The target is a NIPSNAP domain-containing protein from Bacillales, and the sequence shown may be just one domain of it. Its binding site is almost entirely helical, formed by two stretches that combine hydrophobic, polar and charged side chains. The binder is a nanobody of 114 residues. All structures and outcomes here come from computer prediction, not from experiment.

Target sequence: MVYRVRTYEIIPDVLPQFNHFFHEYLLPNQIRFGAVLIGRWVNMGRTKITAIWKYESMDHLKQIEKSIKETSLHQIAQSYRKTIEPLFISTHEEYWNMTGSYNGEGDVK

Starting nanobody: QVQLVESGGGLVQAGGSLRLSCAASGSPISGYFVGWYRQAPGKQRELVAAILIDGITIYADSVKGRFTLSRDNAKNTVYLQMNSLKPEDTAVYYCNVAGYAEYWGQGTQVTVSS

Predicted structure:
């Protein structure tokens, strides 16, 4: 299992538009191809968004990204992005391993 | 499952007009991304126009001001009004529905003669 941790630096005013873009344009493709969203959070100052995704492997992540780029929703999302203001100032991305098995991670009873 | 059936293609002289229709069955298309794509021979399929989830319509730069996309939710149908047609608009036009799944029509030929 590999975890993608991506952090966005944002201006607070764009948060509703970024959430709309994420939920309507990005999330459906990720779920369609098997990515699992662990969570997506905003800090109290509304200047940062952090999202954590779970993948089976780096190869699984690469396969998902390739599949997404071939979809009509991806093309629509790119066209839509050209019509709106920038949603973030900067991004940072890291790939992490979980340090063990914890209650609530993939454990549904 | 969603099935999409395009109609309204044909041969038209430059400067003329055509109206394409896409009738959907199986599920309502309201609340989905719905659009038209086209593919000319030897070229990649390109987005022409789409209705976004929030109801905003987007157009390719090459068709802005000439093409109008509309939706009739009661008939579960999407229309593309194409005015001031140019030979460069010659292509197969495809209807598309996008979201958590993706559906395509069979395509309808539009040919614009000089």
């Amino acid at each position: 299992m590999v975890y993608r941790v991506r952090t966005y630096e944002i201006i607070p005013d764009v948060l509703p538009q970024f959430n709309h873009f994420f939920h309507e344009y990005l999330l459906p493709n990720q779920i369609r191809f098997g990515a699992v969203l662990i969570g997506r959070w905003v800090n109290m100052g509304r200047t940062k968004i952090t999202a954590i995704w779970k993948y089976e492997s780096m190869d699984h992540l690469k396969q998902i990204e390739k599949s997404i780029k071939e979809t009509s929703l991806h093309q629509i999302a790119q066209s839509y992005r050209k019509t709106i203001e920038p949603l973030f100032i900067s991004t940072h991305e890291e790939y992490w391993n979980m340090t063990g098995s914890y209650n609530g991670e993939g454990d549904v009873k | 499952q969603v099935q999409l059936v395009e109609s309204g293609g044909g041969l038209v002289q430059a400067g003329g007009s055509l109206r394409l229709s896409c009738a959907a069955s199986g599920s309502p298309i309201s609340g989905y991304f719905v659009g038209w794509y086209r593919q000319a021979p030897g070229k990649q399929r390109e987005l022409v126009a789409a209705i976004l989830i929030d109801g905003i319509t987007i157009y390719a730069d090459s068709v802005k001001g000439r093409f109008t996309l509309s939706r009739d939710n009661a008939k579960n149908t999407v229309y593309l009004q194409m005015n001031s047609l140019k030979p460069e608009d010659t292509a197969v036009y495809y209807c598309n529905v996008a979201g958590y799944a993706e559906y395509w029509g069979q395509g309808t030929q539009v040919t614009v003669s000089s």

Residues are numbered sequentially along each chain, without an antibody numbering scheme. The target's site spans His20 to Arg32 and Thr71 to Thr83, and the nanobody meets it with its three CDR loops and part of its framework. Each variant is compared with the template, the best design up to that point.

What is the effect of arginine in place of Ile53, in the nanobody's CDR2?

Result: The substitution is predicted to be neutral. Ile53 only grazes the target's Glu24, whereas arginine forms a salt bridge with it. The charges suit each other, but the cost of removing them from water may offset the gain. The template is unchanged.

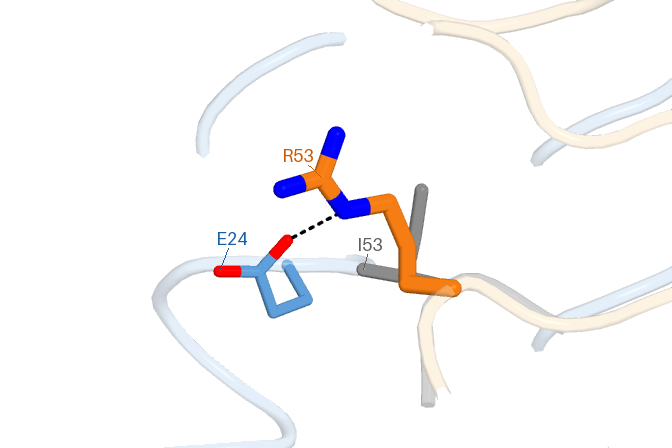
Arginine in place of Ile53 near Glu24, with the old side chain in gray, the new one in orange and the target in blue. Throughout, dashed lines are the polar contacts of just the one model drawn; the text counts only contacts that most of the models share.

What happens with tyrosine in place of Leu52 and valine in place of Ile53, both in CDR2?

Result: Predicted binding is much weaker, and the pair is dropped. In the template, Leu52 rests against the target's Tyr25 and Tyr80, while Ile53 hardly reaches Glu24. The variant has no reliable pose. A ring may be too bulky beside the two target tyrosines, though the substitutions cannot be judged separately.

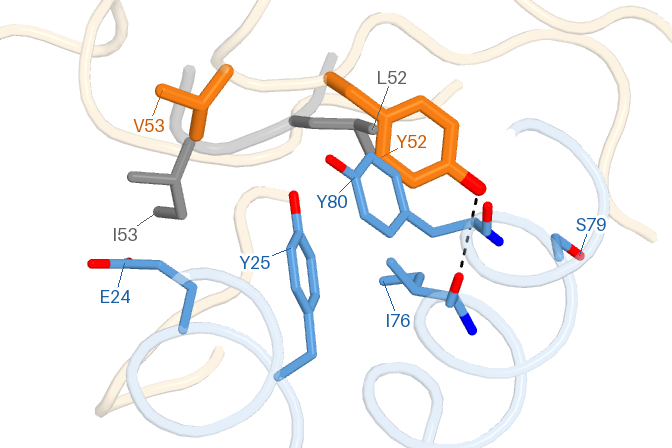
Tyrosine in place of Leu52 and valine in place of Ile53, with the target's Glu24, Tyr25, Ile76, Ser79 and Tyr80.

How does the nanobody fare with tryptophan in place of Asp54 in CDR2 and glycine in place of Tyr100 in CDR3?

Result: The combination is predicted to be highly damaging and is not kept. Asp54 lightly touches the target's His20 and Tyr25, and Tyr100 packs against its Pro28 and Ile31. The variant cannot be placed with confidence. Added bulk at 54, the missing ring at 100, or both could be responsible.

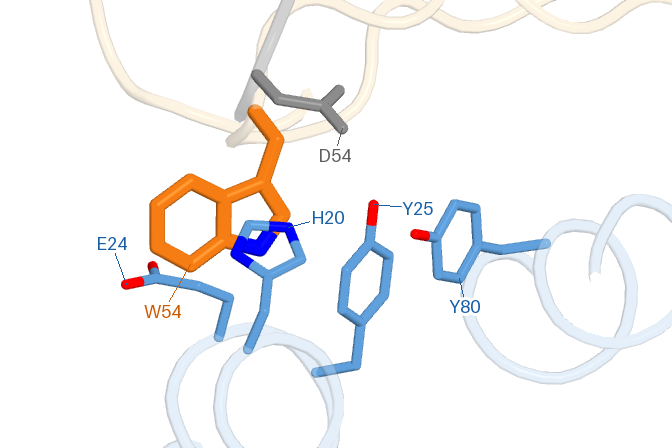
Tryptophan in place of Asp54, laid onto the template's pose, with the target's His20, Glu24, Tyr25 and Tyr80.

What does valine in place of Phe33, in CDR1, do?

Result: The predicted effect is positive, and this variant becomes the template. Valine keeps phenylalanine's contacts with the target's Tyr25, Leu73 and Ile76 but gives up Glu24. Elsewhere, the nanobody's Leu47 now meets Ile76, its Ile56 meets Tyr80, and its Tyr37 gains a hydrogen bond to Ser72, although its Trp104 loses touch with that serine. A smaller hydrophobic side chain may let the surrounding surface settle closer.

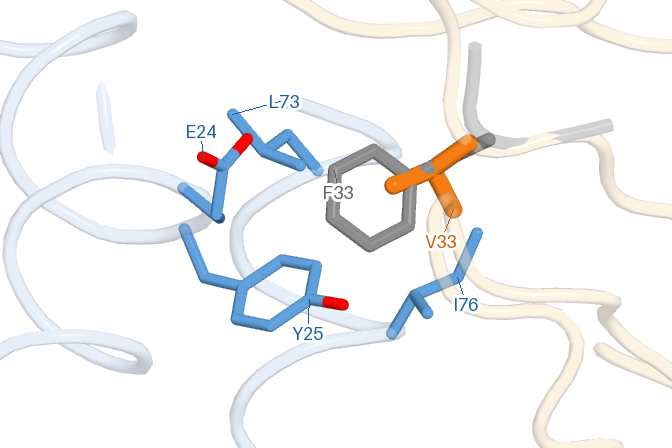
Valine in place of Phe33, with the target's Glu24, Tyr25, Leu73 and Ile76.

What follows from leucine in place of Glu102, in CDR3?

Result: This is predicted to be strongly deleterious, so glutamate stays. Glu102 forms a salt bridge with the target's Arg32, lies against Ser72 and hydrogen-bonds to that serine's backbone. Leucine's side chain can form neither polar link, which probably explains why no dependable pose emerges.

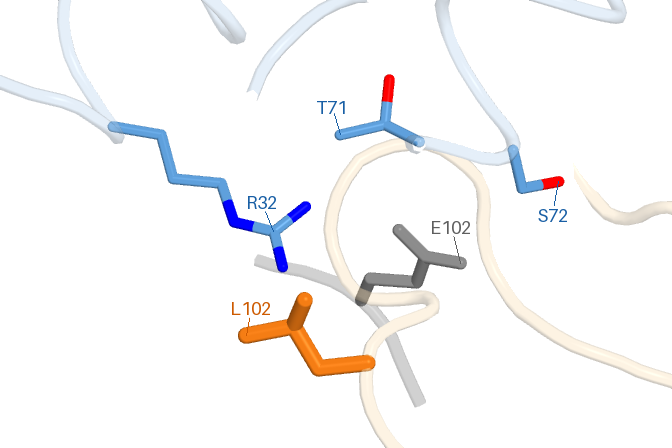
Leucine in place of Glu102, laid onto the template's pose, with the target's Arg32, Thr71 and Ser72.

How does lysine in place of Tyr100 affect the complex?

Result: Predicted binding is weaker, and the template stands. Tyrosine covers the target's Pro28 and Ile31, while lysine only brushes Pro28 and Arg32. A hydrogen bond to the target's Ser72 also passes from the nanobody's Tyr37 to its Glu102. A flexible, charged chain seems a poor substitute for a ring on this nonpolar patch.

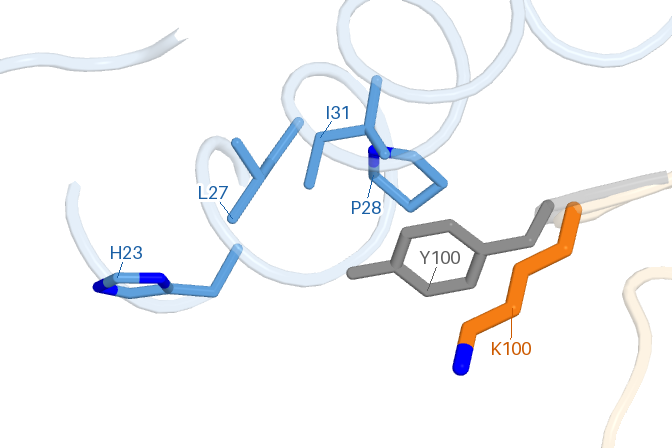
Lysine in place of Tyr100, with the target's His23, Leu27, Pro28 and Ile31.

What about histidine in place of Asp54 together with glutamate in place of Tyr100?

Result: The predicted effect is strongly negative, and neither is adopted. In this template Asp54 hydrogen-bonds to the target's His20, whereas histidine merely packs against it. Glu100 keeps the target's Pro28 but loses Ile31, and the bond to Ser72 again moves from Tyr37 to Glu102. Both substitutions give something up, so the loss cannot be assigned to either.

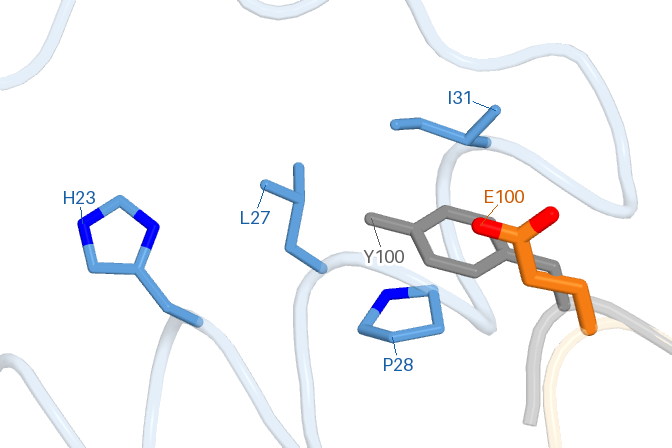
Glutamate in place of Tyr100, with the target's His23, Leu27, Pro28 and Ile31.

How does CDR3 respond to methionine in place of Ala98 and tryptophan in place of Tyr100?

Result: Predicted binding falls sharply, leaving the template as it is. Ala98 sits against the target's Ser72 and Leu73, and Tyr100 against Pro28 and Ile31. With both enlarged, the model finds no trustworthy arrangement. Crowding at one or both positions is a plausible cause.

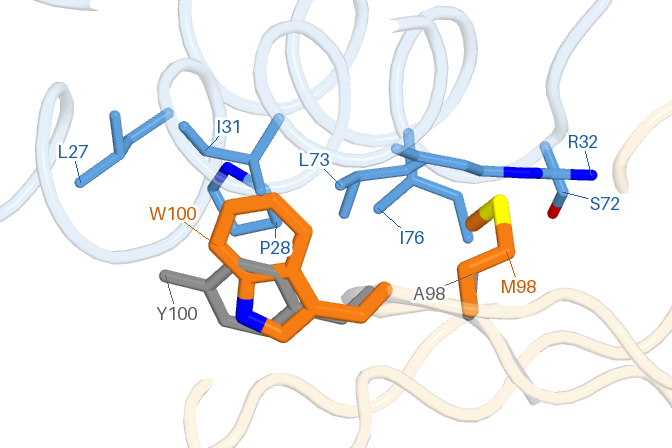
Methionine in place of Ala98 and tryptophan in place of Tyr100, laid onto the template's pose, with target residues including Pro28, Ile31, Ser72 and Leu73.

What is the outcome of leucine in place of Ile58, in CDR2?

Result: The substitution is predicted to be advantageous and enters the template. Isoleucine contacts the target's Ile76, Ser79 and Tyr80, and leucine only Ser79 and Tyr80. The contacts do not account for the gain. Leucine branches farther from the backbone and may simply fit this helix face better.

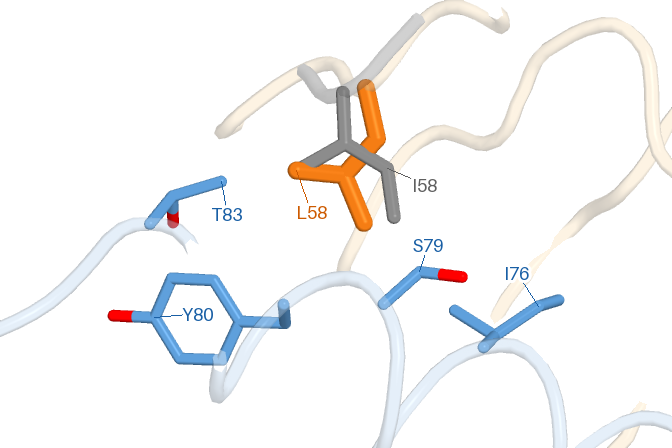
Leucine in place of Ile58, with the target's Ile76, Ser79, Tyr80 and Thr83.

What happens with arginine in place of Gly35, in CDR1?

Result: The change is predicted to be severely damaging, and glycine is retained. Gly35 just touches the target's Ile76, while the arginine variant has no credible pose. A long, charged side chain probably finds neither room nor a partner beside that hydrophobic residue.

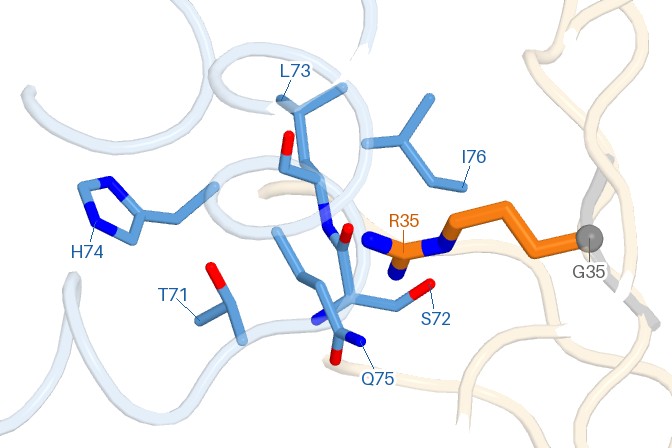
Arginine in place of Gly35, laid onto the template's pose, with the target's Thr71 through Ile76.

What comes of isoleucine in place of Leu58 combined with tryptophan in place of Tyr100?

Result: Predicted binding is far weaker, and the variant is set aside. Ile58 contacts the target's Ser79 and Tyr80, as leucine does. Trp100 keeps Pro28 and Ile31 and adds the target's Leu27, while the bond to Ser72 shifts from Tyr37 to Glu102. Restoring isoleucine undoes an earlier gain, but the size of the drop suggests that tryptophan may also fit poorly despite its wider reach.

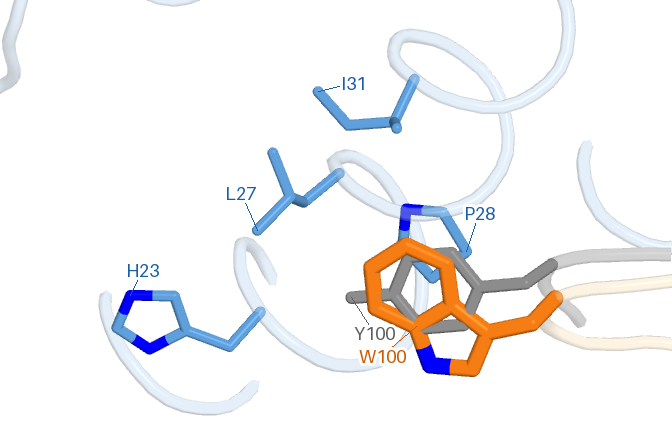
Tryptophan in place of Tyr100, with the target's His23, Leu27, Pro28 and Ile31.

How does phenylalanine in place of Leu58 compare?

Result: The predicted effect is negative, so leucine remains. Phenylalanine keeps the target's Ser79 and Tyr80 and also reaches Ile76, yet the extra contact brings no benefit. Since leucine outperforms both isoleucine and phenylalanine, shape appears to matter here beyond hydrophobicity alone.

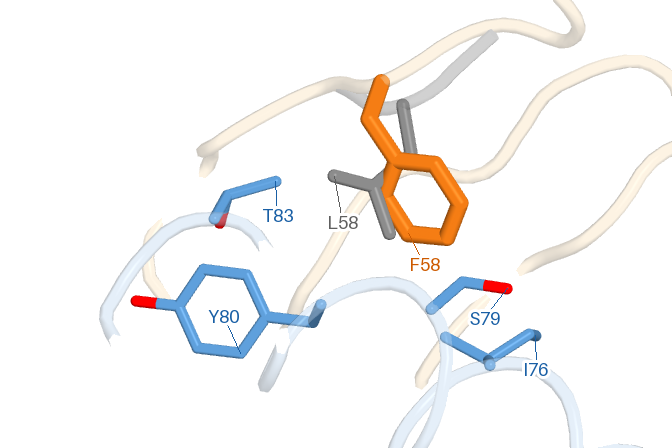
Phenylalanine in place of Leu58, with the target's Ile76, Ser79, Tyr80 and Thr83.

What is the effect of tryptophan in place of Val33 and methionine in place of Leu52?

Result: The pair is predicted to be very deleterious and is discarded. Val33 nestles against the target's Tyr25, Leu73 and Ile76, and Leu52 against Tyr25 and Tyr80. The variant's placement is uncertain. Overfilling position 33 would agree with valine's advantage over phenylalanine, but methionine may contribute too.

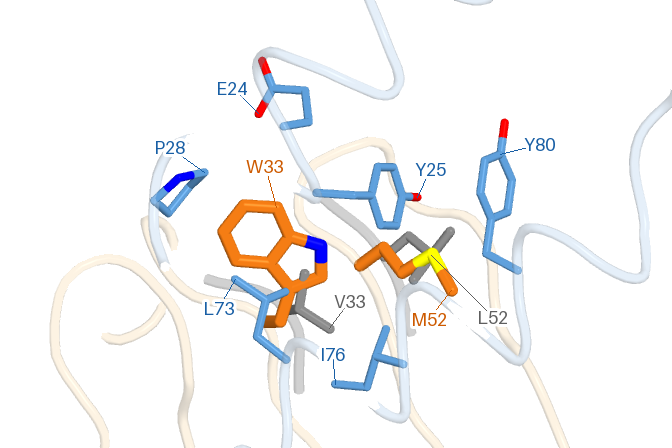
Tryptophan in place of Val33 and methionine in place of Leu52, with target residues including Tyr25, Leu73, Ile76 and Tyr80.

What does glutamate in place of Ala101, in CDR3, do?

Result: It is predicted to be tolerated, with no clear change, and the template keeps alanine. Ala101 skims the target's Arg32. Glutamate could in principle pair with that arginine, but it makes no consistent contact with the target and perhaps points into solvent.

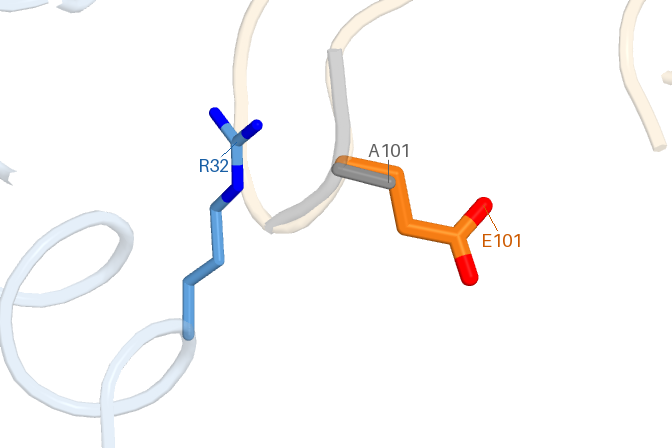
Glutamate in place of Ala101, with the target's Arg32.

How does the nanobody fare with arginine in place of Ile53 and phenylalanine in place of Gly99, in CDR3?

Result: Predicted binding is stronger, and both substitutions join the template. Ile53 only grazes the target's Glu24 and Tyr25, whereas Arg53 packs against Glu24 and forms a salt bridge with it. Gly99 faintly touches the target's Pro28, Asn29 and Leu73, whereas Phe99 lays its ring against Glu24 and Pro28. The nanobody's Glu102 also gains packing with Arg32, while its Val33 loses Tyr25. Arg53 alone is neutral in the starting design, which hints that the ring matters, but Phe99 is never tested alone and the two may cooperate.

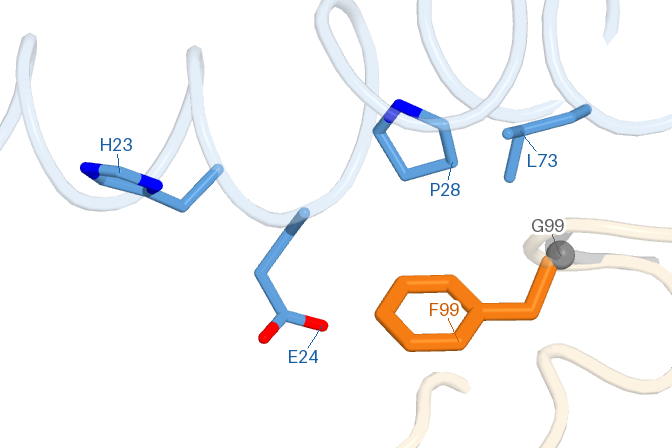
Phenylalanine in place of Gly99, with the target's His23, Glu24, Pro28 and Leu73.

What follows from leucine in place of Ile56 in CDR2 and tryptophan in place of Ala98 in CDR3?

Result: The predicted effect is heavily negative, and neither is carried forward. Ile56 leans on the target's Tyr80 and Ala98 on its Leu73, but the variant yields no convincing pose. Both variants that enlarge Ala98 fare this way, suggesting a tight space, although each carries another substitution.

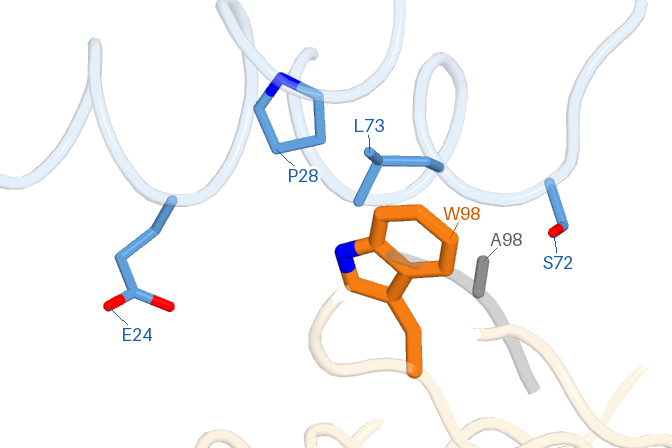
Tryptophan in place of Ala98, with the target's Glu24, Pro28, Ser72 and Leu73.

The best design overall has valine in place of Phe33, arginine in place of Ile53, leucine in place of Ile58 and phenylalanine in place of Gly99. Its predicted binding is much stronger than that of the starting nanobody, and its interface is modelled with confidence.

Final nanobody: QVQLVESGGGLVQAGGSLRLSCAASGSPISGYVVGWYRQAPGKQRELVAAILRDGITLYADSVKGRFTLSRDNAKNTVYLQMNSLKPEDTAVYYCNVAFYAEYWGQGTQVTVSS

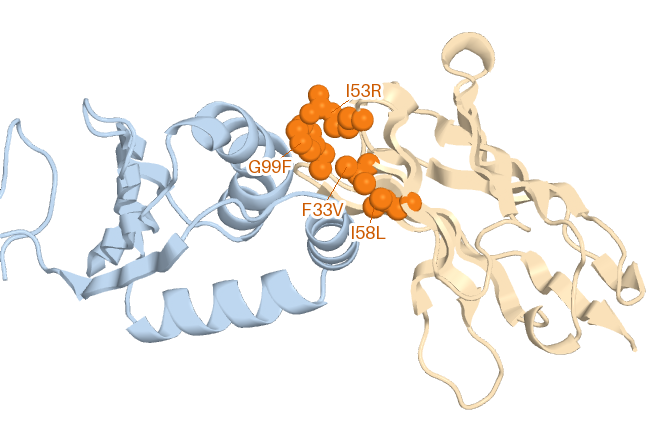
The whole final complex, with the target in pale blue, the nanobody in pale orange and the side chains that differ from the start as orange spheres.

Against this target, the predictions favor compact hydrophobic side chains over Leu73 and Ile76, supplied by the nanobody's Val33, Leu47, Ala50 and Ala98. Around the target's Tyr25, Ser79 and Tyr80 they favor aliphatic packing from Leu52, Ile56 and Leu58, with leucine the preferred shape at 58. The target's Pro28 and Ile31 are best served by tyrosine at 100, and the adjoining Glu24 and Pro28 surface suits Phe99 accompanied by Arg53. Polar anchors complete the interface: the nanobody's Glu102 pairs with the target's Arg32 and, along with Tyr37 and Asn96, hydrogen-bonds to Ser72.

The predictions disfavor leucine at 102, arginine at 35, lysine at 100 and phenylalanine at 33 or 58. With less certainty, because the substitutions come in pairs, they also disfavor enlarging Ala98, changing Leu52 or Asp54, and any other tested replacement for Tyr100. An added salt bridge or a broader contact is not by itself enough to strengthen predicted binding, which appears to depend on side chains that fit the space available.